The binder covers a patch of β-strands and neighbouring loops on a DUF2141 domain-containing protein from Methylotenera. It is a minibinder of 76 residues, and its first strand pairs with a strand of the target, backbone to backbone.

Target sequence: MKTYKLLLAVCMAFFSLAATAQDAFRLSVNLEQVKNNKGNIFVELYSDPATFRKSAKAFKIIKTQAVEGASNVTFENLAAGTYAVLTYHDEDGNNEMNKRFGMIPTEGYGLSNNPKVMGPPSFKDSQFEVRQDTEISIHFNY

Starting binder: QDRLTVVYDRDGNIEEVRGDDPFARFIRRFMRRNRYEGRLSRRVQRILYILIRIYAYLADRYGPEFFRRLRRLFRR

Predicted complex (target, then binder):
Amino acid sequence: MKTYKLLLAVCMAFFSLAATAQDAFRLSVNLEQVKNNKGNIFVELYSDPATFRKSAKAFKIIKTQAVEGASNVTFENLAAGTYAVLTYHDEDGNNEMNKRFGMIPTEGYGLSNNPKVMGPPSFKDSQFEVRQDTEISIHFNY
Amino acid sequence: QDRLTVVYDRDGNIEEVRGDDPFARFIRRFMRRNRYEGRLSRRVQRILYILIRIYAYLADRYGPEFFRRLRRLFRR
Repeated sequence: MKTYKLLLAVCMAFFSLAATAQDAFRLSVNLEQVKNNKGNIFVELYSDPATFRKSAKAFKIIKTQAVEGASNVTFENLAAGTYAVLTYHDEDGNNEMNKRFGMIPTEGYGLSNNPKVMGPPSFKDSQFEVRQDTEISIHFNY
Repeated sequence: QDRLTVVYDRDGNIEEVRGDDPFARFIRRFMRRNRYEGRLSRRVQRILYILIRIYAYLADRYGPEFFRRLRRLFRR
């Protein structure tokens, strides 16, 4: 009787630990070739192809002070899945990104996989898998 | 890293604030004290947005003196 209760407790502990580990991946994003230190960089993580490039519907957004050259940001606690990253440089720092995104081309931008596309980028061109801690590099284009 | 960094979730709520300056540390403490069942209320989110906006304005206007005033405030 007592032996099976100990086994149940150990099994429940392993289940809880395993469940937590499966949904906690880190995505490190290296931002490269940033033009200057002006304003902020926005890094938008998308998990749904239908919402790609619609900032109000990004899965997560990181806003960080711009650092000329190279820097890194991390998304924590990501479930396994397919993602795409769009990043852009808001040099004037006014957080008017939705308005500017809809009316005026960005000053600098980058996409996961650094696709060389003619025309609007698709989720398929930028998508990548996260199934463990993952690191990607994005080159800014001005 | 030292720079102020803000993470937003899919609803536009502030999920995390990173950075080593006194403001980032104050905000993280404020978030911990006001988190209920793993979430922050809409009222707390509005306060966070306001504080971040005030921070940006004061840092721009006062520069180095801004940090001295922040430290005085937190010591009391």

All structures and outcomes here come from a structural model, so they are plausible predictions that no measurement has verified. Each candidate carries substitutions in the binder and is compared with the running best, which at first is the starting design.

## Candidate 1

Q: Tighter or looser binding after p.Val7Phe + p.Tyr8Leu + p.Arg10Leu?

A: Far looser, the model predicts. In the starting binder, Val7 and Tyr8 lie on the first strand, with Val7 against target Ile62 and Tyr8 against target Ile61 and Lys63. Arg10, in the following loop, rests on target Phe59. The backbones of Tyr8 and Arg10 also hydrogen-bond to the target strand. The variant finds no reliable placement, perhaps because reshaping these side chains upsets that pairing.

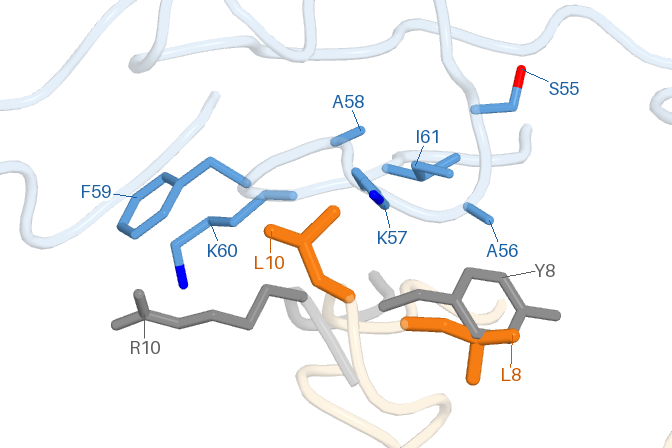
p.Tyr8Leu and p.Arg10Leu, overlaid on the earlier pose near target Phe59 and Ile61, with old side chains gray, new ones orange and target residues blue. In every panel, a dashed line is a polar contact in that particular model; the text follows the consensus of the predictions, so the two can differ.

## Candidate 2

Q: Would p.Arg18Tyr hurt how this binder sticks to the target?

A: Yes, it is predicted to hurt badly. Arg18, on the binder's second strand, hydrogen-bonds to the side chain and backbone of target Thr74. With tyrosine, the model cannot place the binder with confidence. A rigid ring probably cannot reproduce arginine's flexible reach and spread of hydrogen-bond donors.

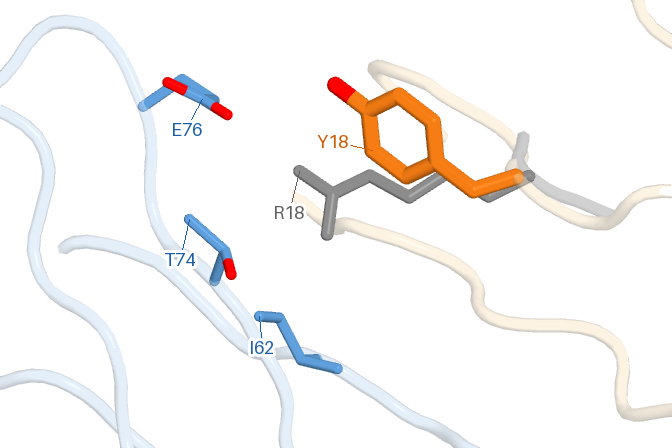
p.Arg18Tyr beside target Ile62, Thr74 and Glu76.

## Candidate 3

Q: Where does p.Tyr8Arg + p.Glu15Asp + p.Arg18Trp stand relative to the running best?

A: Far behind in predicted binding, with no dependable pose. Glu15, on the binder's second strand, forms a salt bridge with target Lys60, and the shorter aspartate may fall short of it. The candidate also gives up the ring that lies on target Ile61 and the arginine that holds target Thr74, so the blame cannot be divided.

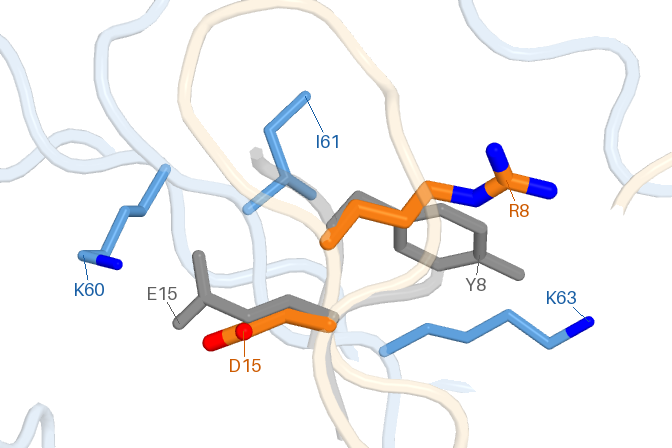
p.Tyr8Arg and p.Glu15Asp, overlaid on the earlier pose near target Lys60, Ile61 and Lys63.

## Candidate 4

Q: Is it true, as my colleague thinks, that p.Arg3Gln + p.Tyr8Asn + p.Arg18His binds more poorly than the running best?

A: The prediction agrees, and by a wide margin. Arg3, in the loop before the binder's first strand, hydrogen-bonds to target Thr64 and the backbone of Asn72 while lying along Gln65 and Val67. All the replacements are polar but shorter than the originals, and may not span the same gaps. No convincing complex emerges.

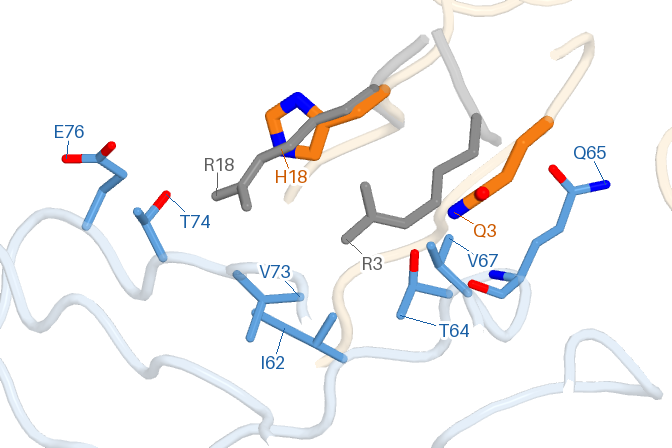
p.Arg3Gln and p.Arg18His, overlaid on the earlier pose near target Thr64, Gln65, Val67 and Thr74.

## Candidate 5

Q: Is p.Tyr8Leu + p.Asp9Glu + p.Arg10Lys better, worse or the same for binding?

A: Much worse, by prediction. The substitutions look mild, since the binder's loop keeps its charges and position 8 stays hydrophobic. Yet this stretch meets target Phe59 and Ile61, with Asp9 just grazing the former, and the variant has no trustworthy pose. Shape may matter here as well as charge.

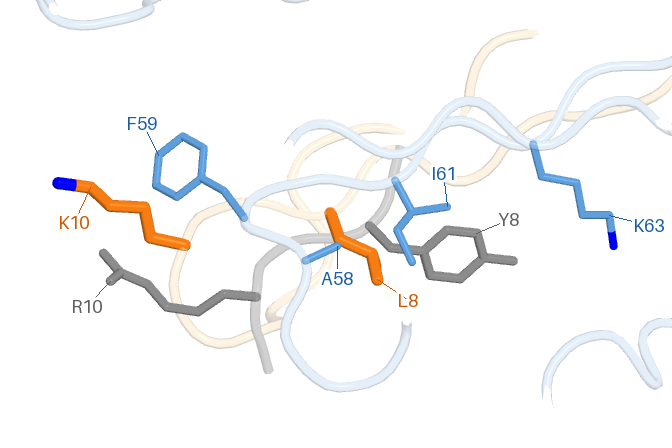
p.Tyr8Leu and p.Arg10Lys, overlaid on the earlier pose near target Phe59, Ile61 and Lys63.

## Candidate 6

Q: Does p.Arg3Asn + p.Tyr8Ile tighten or loosen binding?

A: It is predicted to loosen it greatly, leaving the binder's placement uncertain. Asparagine lacks arginine's reach toward target Thr64 and Asn72. Isoleucine suits a strand but offers no broad ring to target Ile61 and Lys63. Either loss could be responsible.

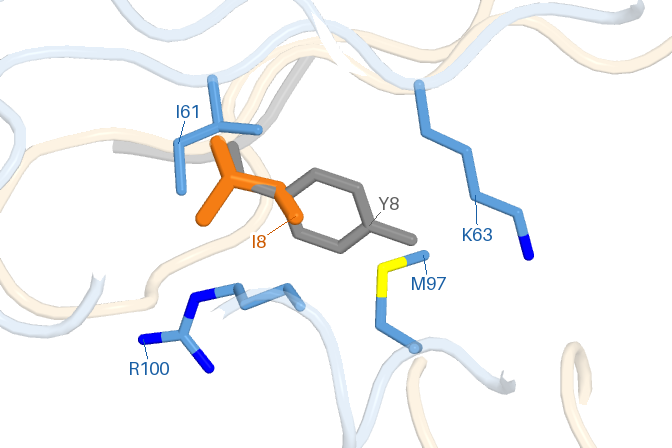
p.Tyr8Ile beside target Ile61 and Lys63.

## Candidate 7

Q: Would p.Arg3Leu + p.Arg18Gln hurt the binder's hold?

A: Yes, the model expects a weaker hold. Leu3 still leans on target Gln65, but it has no polar tip for Thr64 or Asn72 and no longer meets Val67. Gln18 merely brushes target Thr74, and the backbone of binder Leu4 loses its hydrogen bond to target Gln65. The binder still docks, with fewer polar links.

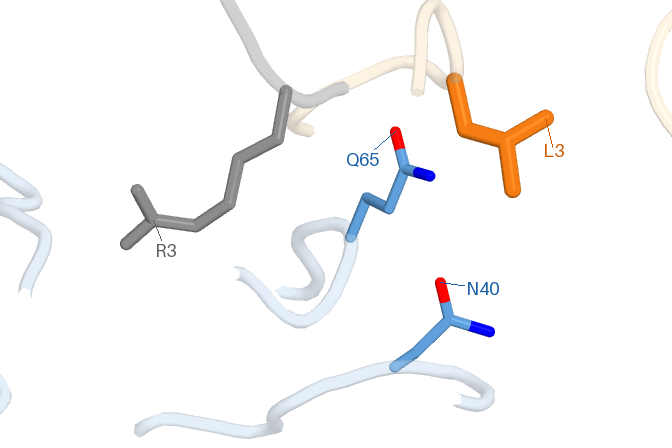
p.Arg3Leu near target Asn40 and Gln65, with the old binder overlaid on the new pose.

## Candidate 8

Q: Where does p.Ile50Arg + p.Ile52Val stand against the running best?

A: Ahead in predicted binding. Both positions lie in the binder's second helix, and neither keeps steady contact with the target before or after. The contacts do not explain the gain, though an effect on the binder's own fold is possible. This candidate becomes the running best.

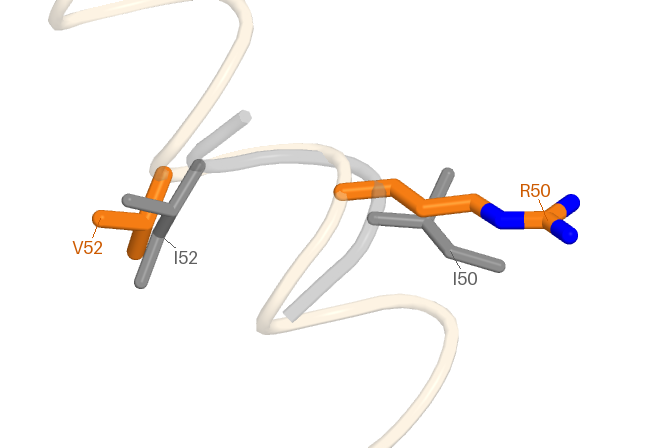
p.Ile50Arg and p.Ile52Val, with no target residue near enough to draw.

## Candidate 9

Q: My colleague thinks p.Arg18Tyr binds more poorly than the new running best. Is that so?

A: Yes, according to the model. This time a pose is available to inspect: the hydrogen bonds to target Thr74 are gone, and Tyr18 only skims target Glu76. The ring seems to offer little in exchange for arginine's donors.

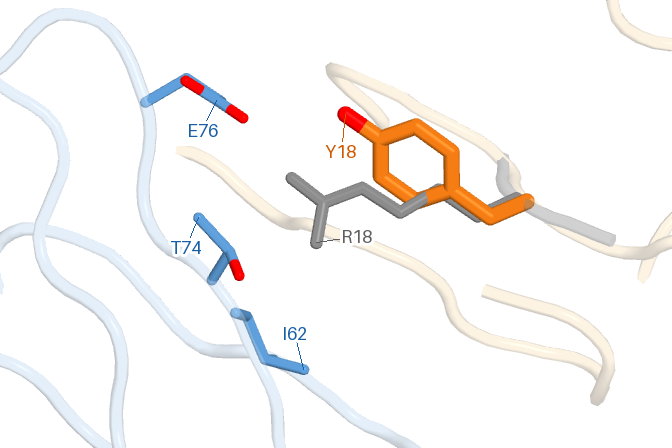
p.Arg18Tyr with target Ile62, Thr74 and Glu76.

## Candidate 10

Q: Is p.Ala56Asp better, worse or the same for binding?

A: Better, in the prediction. Ala56, in the binder's second helix, has no lasting contact with the target, whereas Asp56 forms a salt bridge with target Lys63. The binder's first strand already pairs with that lysine's backbone, and the helix now engages its charge, which probably explains the gain. Asp56 joins the running best.

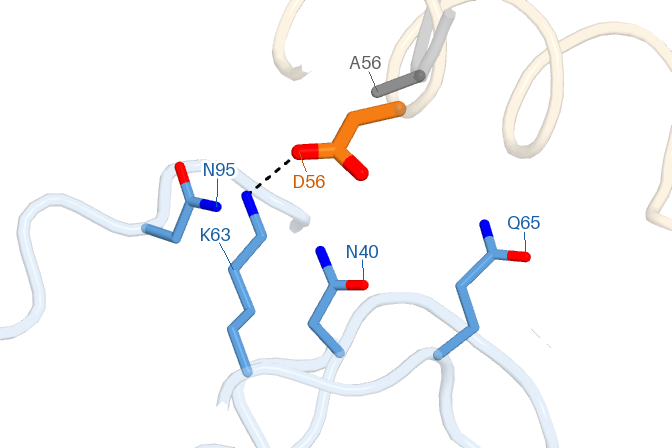
p.Ala56Asp among target Asn40, Lys63, Gln65 and Asn95.

## Candidate 11

Q: Tighter or looser after p.Val7Ile + p.Asp9Val?

A: Much looser, as modelled. Isoleucine adds a little bulk where binder Val7 meets target Ile62, and valine removes the charge from the loop beside target Phe59. No credible pose results, so we cannot see which change does the damage.

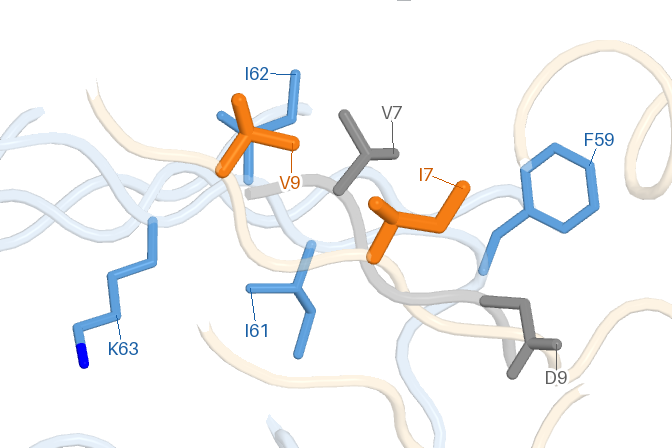
p.Val7Ile and p.Asp9Val near target Phe59, Ile61 and Ile62.

## Candidate 12

Q: Would p.Arg18Lys + p.Tyr55Arg hurt binding?

A: Yes, it is predicted to. Lys18 keeps the positive charge and a hydrogen bond to target Thr74, but loses the bond to that residue's backbone. Position 55, in the binder's second helix, hardly meets target Gln65 either way. Binder Arg3 gains hydrogen bonds to target Thr64, Ser71 and Asn72 while leaving Val67. Lysine may be an incomplete stand-in for arginine, though it is not tested alone.

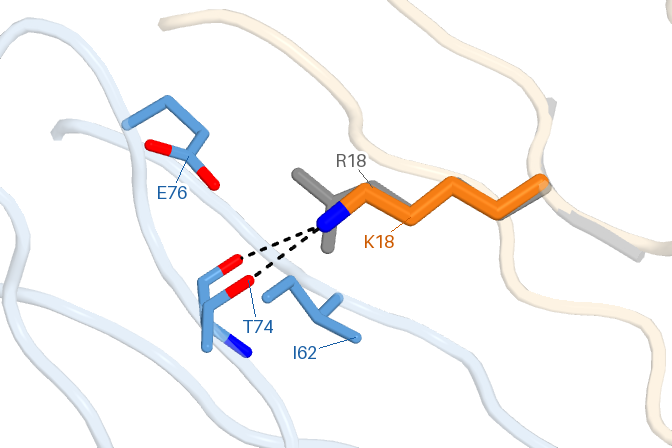
p.Arg18Lys beside target Ile62, Thr74 and Glu76.

## Candidate 13

Q: Where does p.Glu15Leu + p.Ala59Ser stand relative to the running best?

A: Behind in predicted binding. Leucine cannot keep the salt bridge to target Lys60, and position 15 drops out of the interface. In the binder's second helix, Ser59 hydrogen-bonds to target Gln65, which alanine only grazes. The lost charge pair plausibly outweighs the new bond.

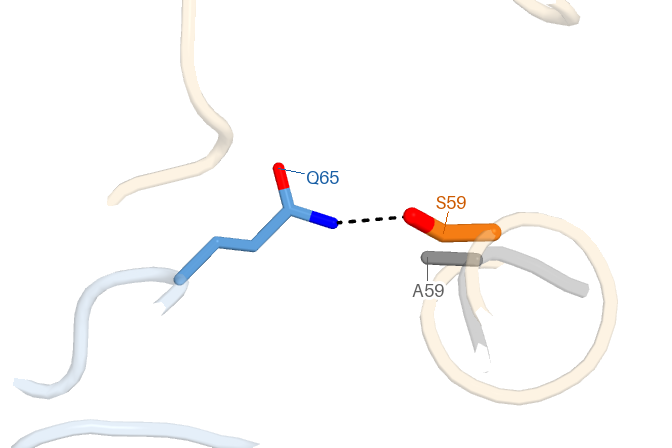
p.Ala59Ser beside target Gln65.

## Candidate 14

Q: Is my colleague correct that p.Tyr55His binds more poorly than the running best?

A: No, predicted binding is comparable. His55 hydrogen-bonds to target Gln65, which tyrosine scarcely reaches. Binder Asp56 also gains a hydrogen bond to that glutamine, and binder Leu4 settles against it. These additions bring no clear benefit, perhaps because water serves a surface amide about as well. Tyr55 stays.

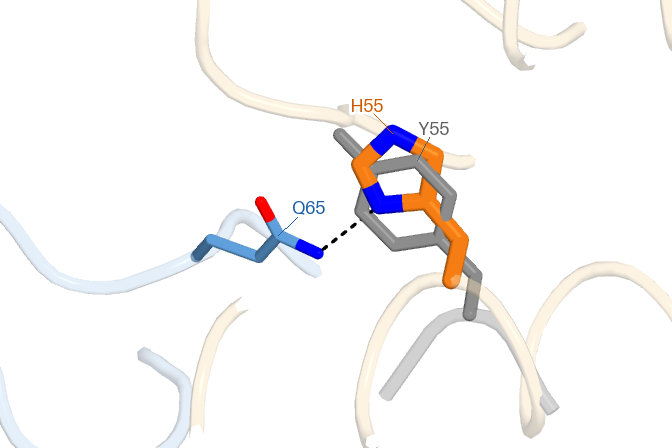
p.Tyr55His beside target Gln65.

## Candidate 15

Q: Is p.Asp9Val better, worse or the same for binding?

A: Far worse, the model says, and it cannot settle on a pose. This substitution alone is therefore enough to account for the outcome of candidate 11. Binder Asp9 has only marginal contact with target Phe59, so its role is probably structural. Aspartate often stabilises turns, and here it may position the backbones of binder Tyr8 and Arg10 for pairing.

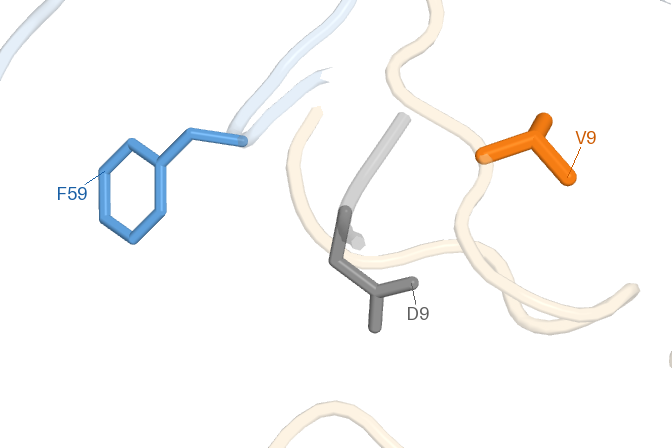
p.Asp9Val, overlaid on the earlier pose near target Phe59.

## Candidate 16

Q: Tighter or looser after p.Asp21Asn?

A: Neither, really, in the prediction. This binder loop position makes no sustained contact with the target as an acid or as an amide. A hydrogen bond appears between binder Tyr55 and target Gln65 without any evident benefit, and the running best is unchanged.

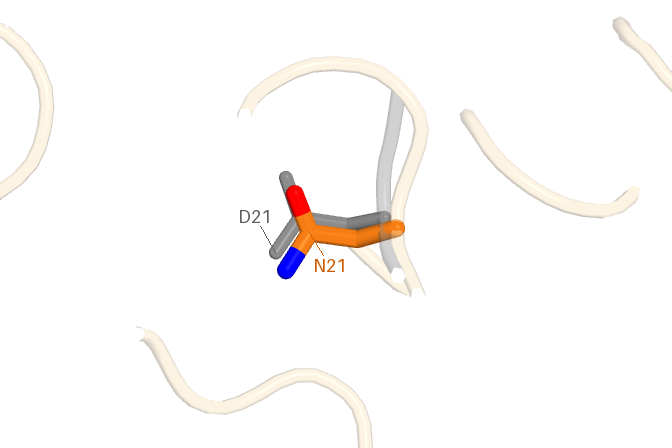
p.Asp21Asn, with no target residue within drawing range.

## Candidate 17

Q: Would p.Gln1Ser + p.Ala59Tyr + p.Asp60Gln hurt binding?

A: No, it should help, according to the model. Tyr59 extends from the binder's second helix to rest against target Gln65, which alanine hardly reaches. Position 1 at the chain's start and position 60 in the helix remain without steady target contacts. Binder Arg3 gains hydrogen bonds to target Thr64 and the Asn72 backbone, while the backbone of binder Leu4 gains a bond to Thr64 and loses one to the Gln65 backbone. The ring's packing is a plausible contributor, but it is not tested alone. All three substitutions enter the running best.

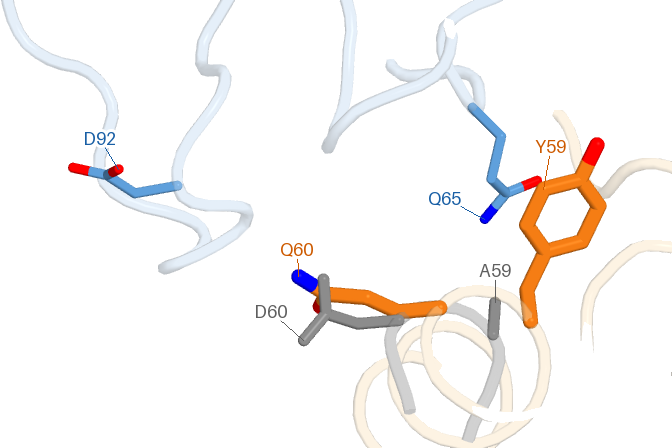
p.Ala59Tyr and p.Asp60Gln with target Gln65 and Asp92.

## Candidate 18

Q: Where does p.Arg3Asn + p.Arg18Tyr + p.Phe74Leu stand against the running best?

A: Far behind in predicted binding. Asn3 stays against target Gln65 but loses Thr64, Val67 and Asn72. Tyr18 trades the hydrogen bonds to target Thr74 for a glancing contact with Glu76, and binder Leu4 loses its backbone bond to target Thr64. Position 74, in the binder's third helix, stays out of the interface. Losing the arginines is the likeliest cause.

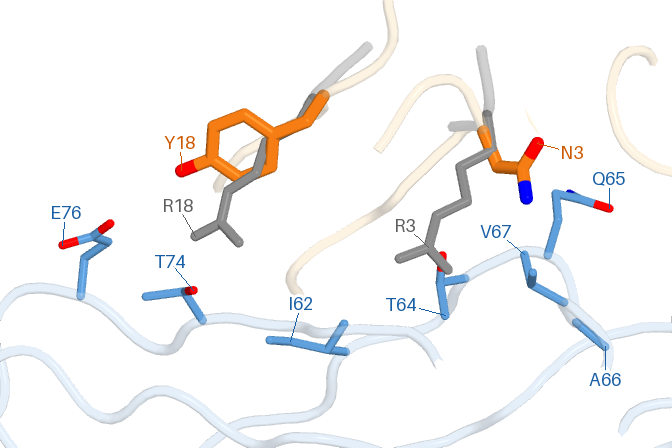
p.Arg3Asn and p.Arg18Tyr near target Thr64, Gln65, Val67, Thr74 and Glu76.

## What the target wants

The best design overall is candidate 17, which carries p.Gln1Ser + p.Ile50Arg + p.Ile52Val + p.Ala56Asp + p.Ala59Tyr + p.Asp60Gln. It is predicted to bind far better than the starting design, and its interface is modelled with confidence.

Final binder: SDRLTVVYDRDGNIEEVRGDDPFARFIRRFMRRNRYEGRLSRRVQRILYRLVRIYDYLYQRYGPEFFRRLRRLFRR

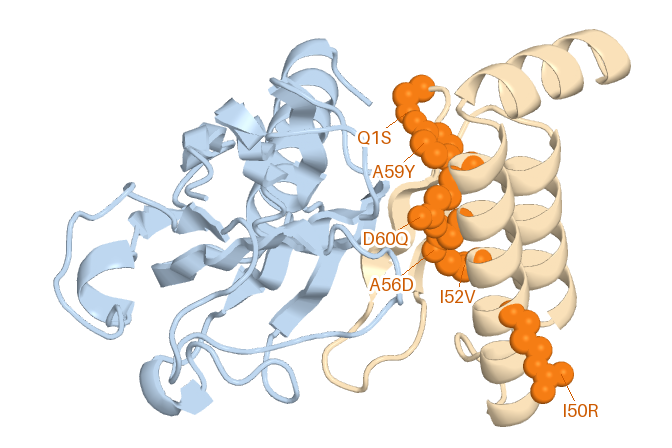
The whole final complex, with the target pale blue, the binder pale orange and the side chains that differ from the start as orange spheres.

The predictions favor preserving the binder's backbone pairing along target Phe59 to Gln65. Binder Thr5 offers a hydroxyl to target Thr64, Val7 a compact hydrophobic side chain to Ile62, Tyr8 a ring to Ile61, and Arg10 a long side chain to Phe59. Every candidate that alters positions 7 to 10 fares far worse, although only Asp9 is changed alone.

Around that strand, the predictions favor arginine at binder position 3 for target Thr64 and Asn72, arginine at 18 for target Thr74, and glutamate at 15 for target Lys60. On the second helix they favor aspartate at 56, facing target Lys63, and less certainly tyrosine at 59, against target Gln65. Arg50 and Val52 help as a pair, for reasons the contacts do not show.

They argue against shorter or aromatic replacements for the arginines at 3 and 18, against valine in the loop at position 9, and against counting on extra hydrogen bonds to target Gln65 to strengthen binding by themselves.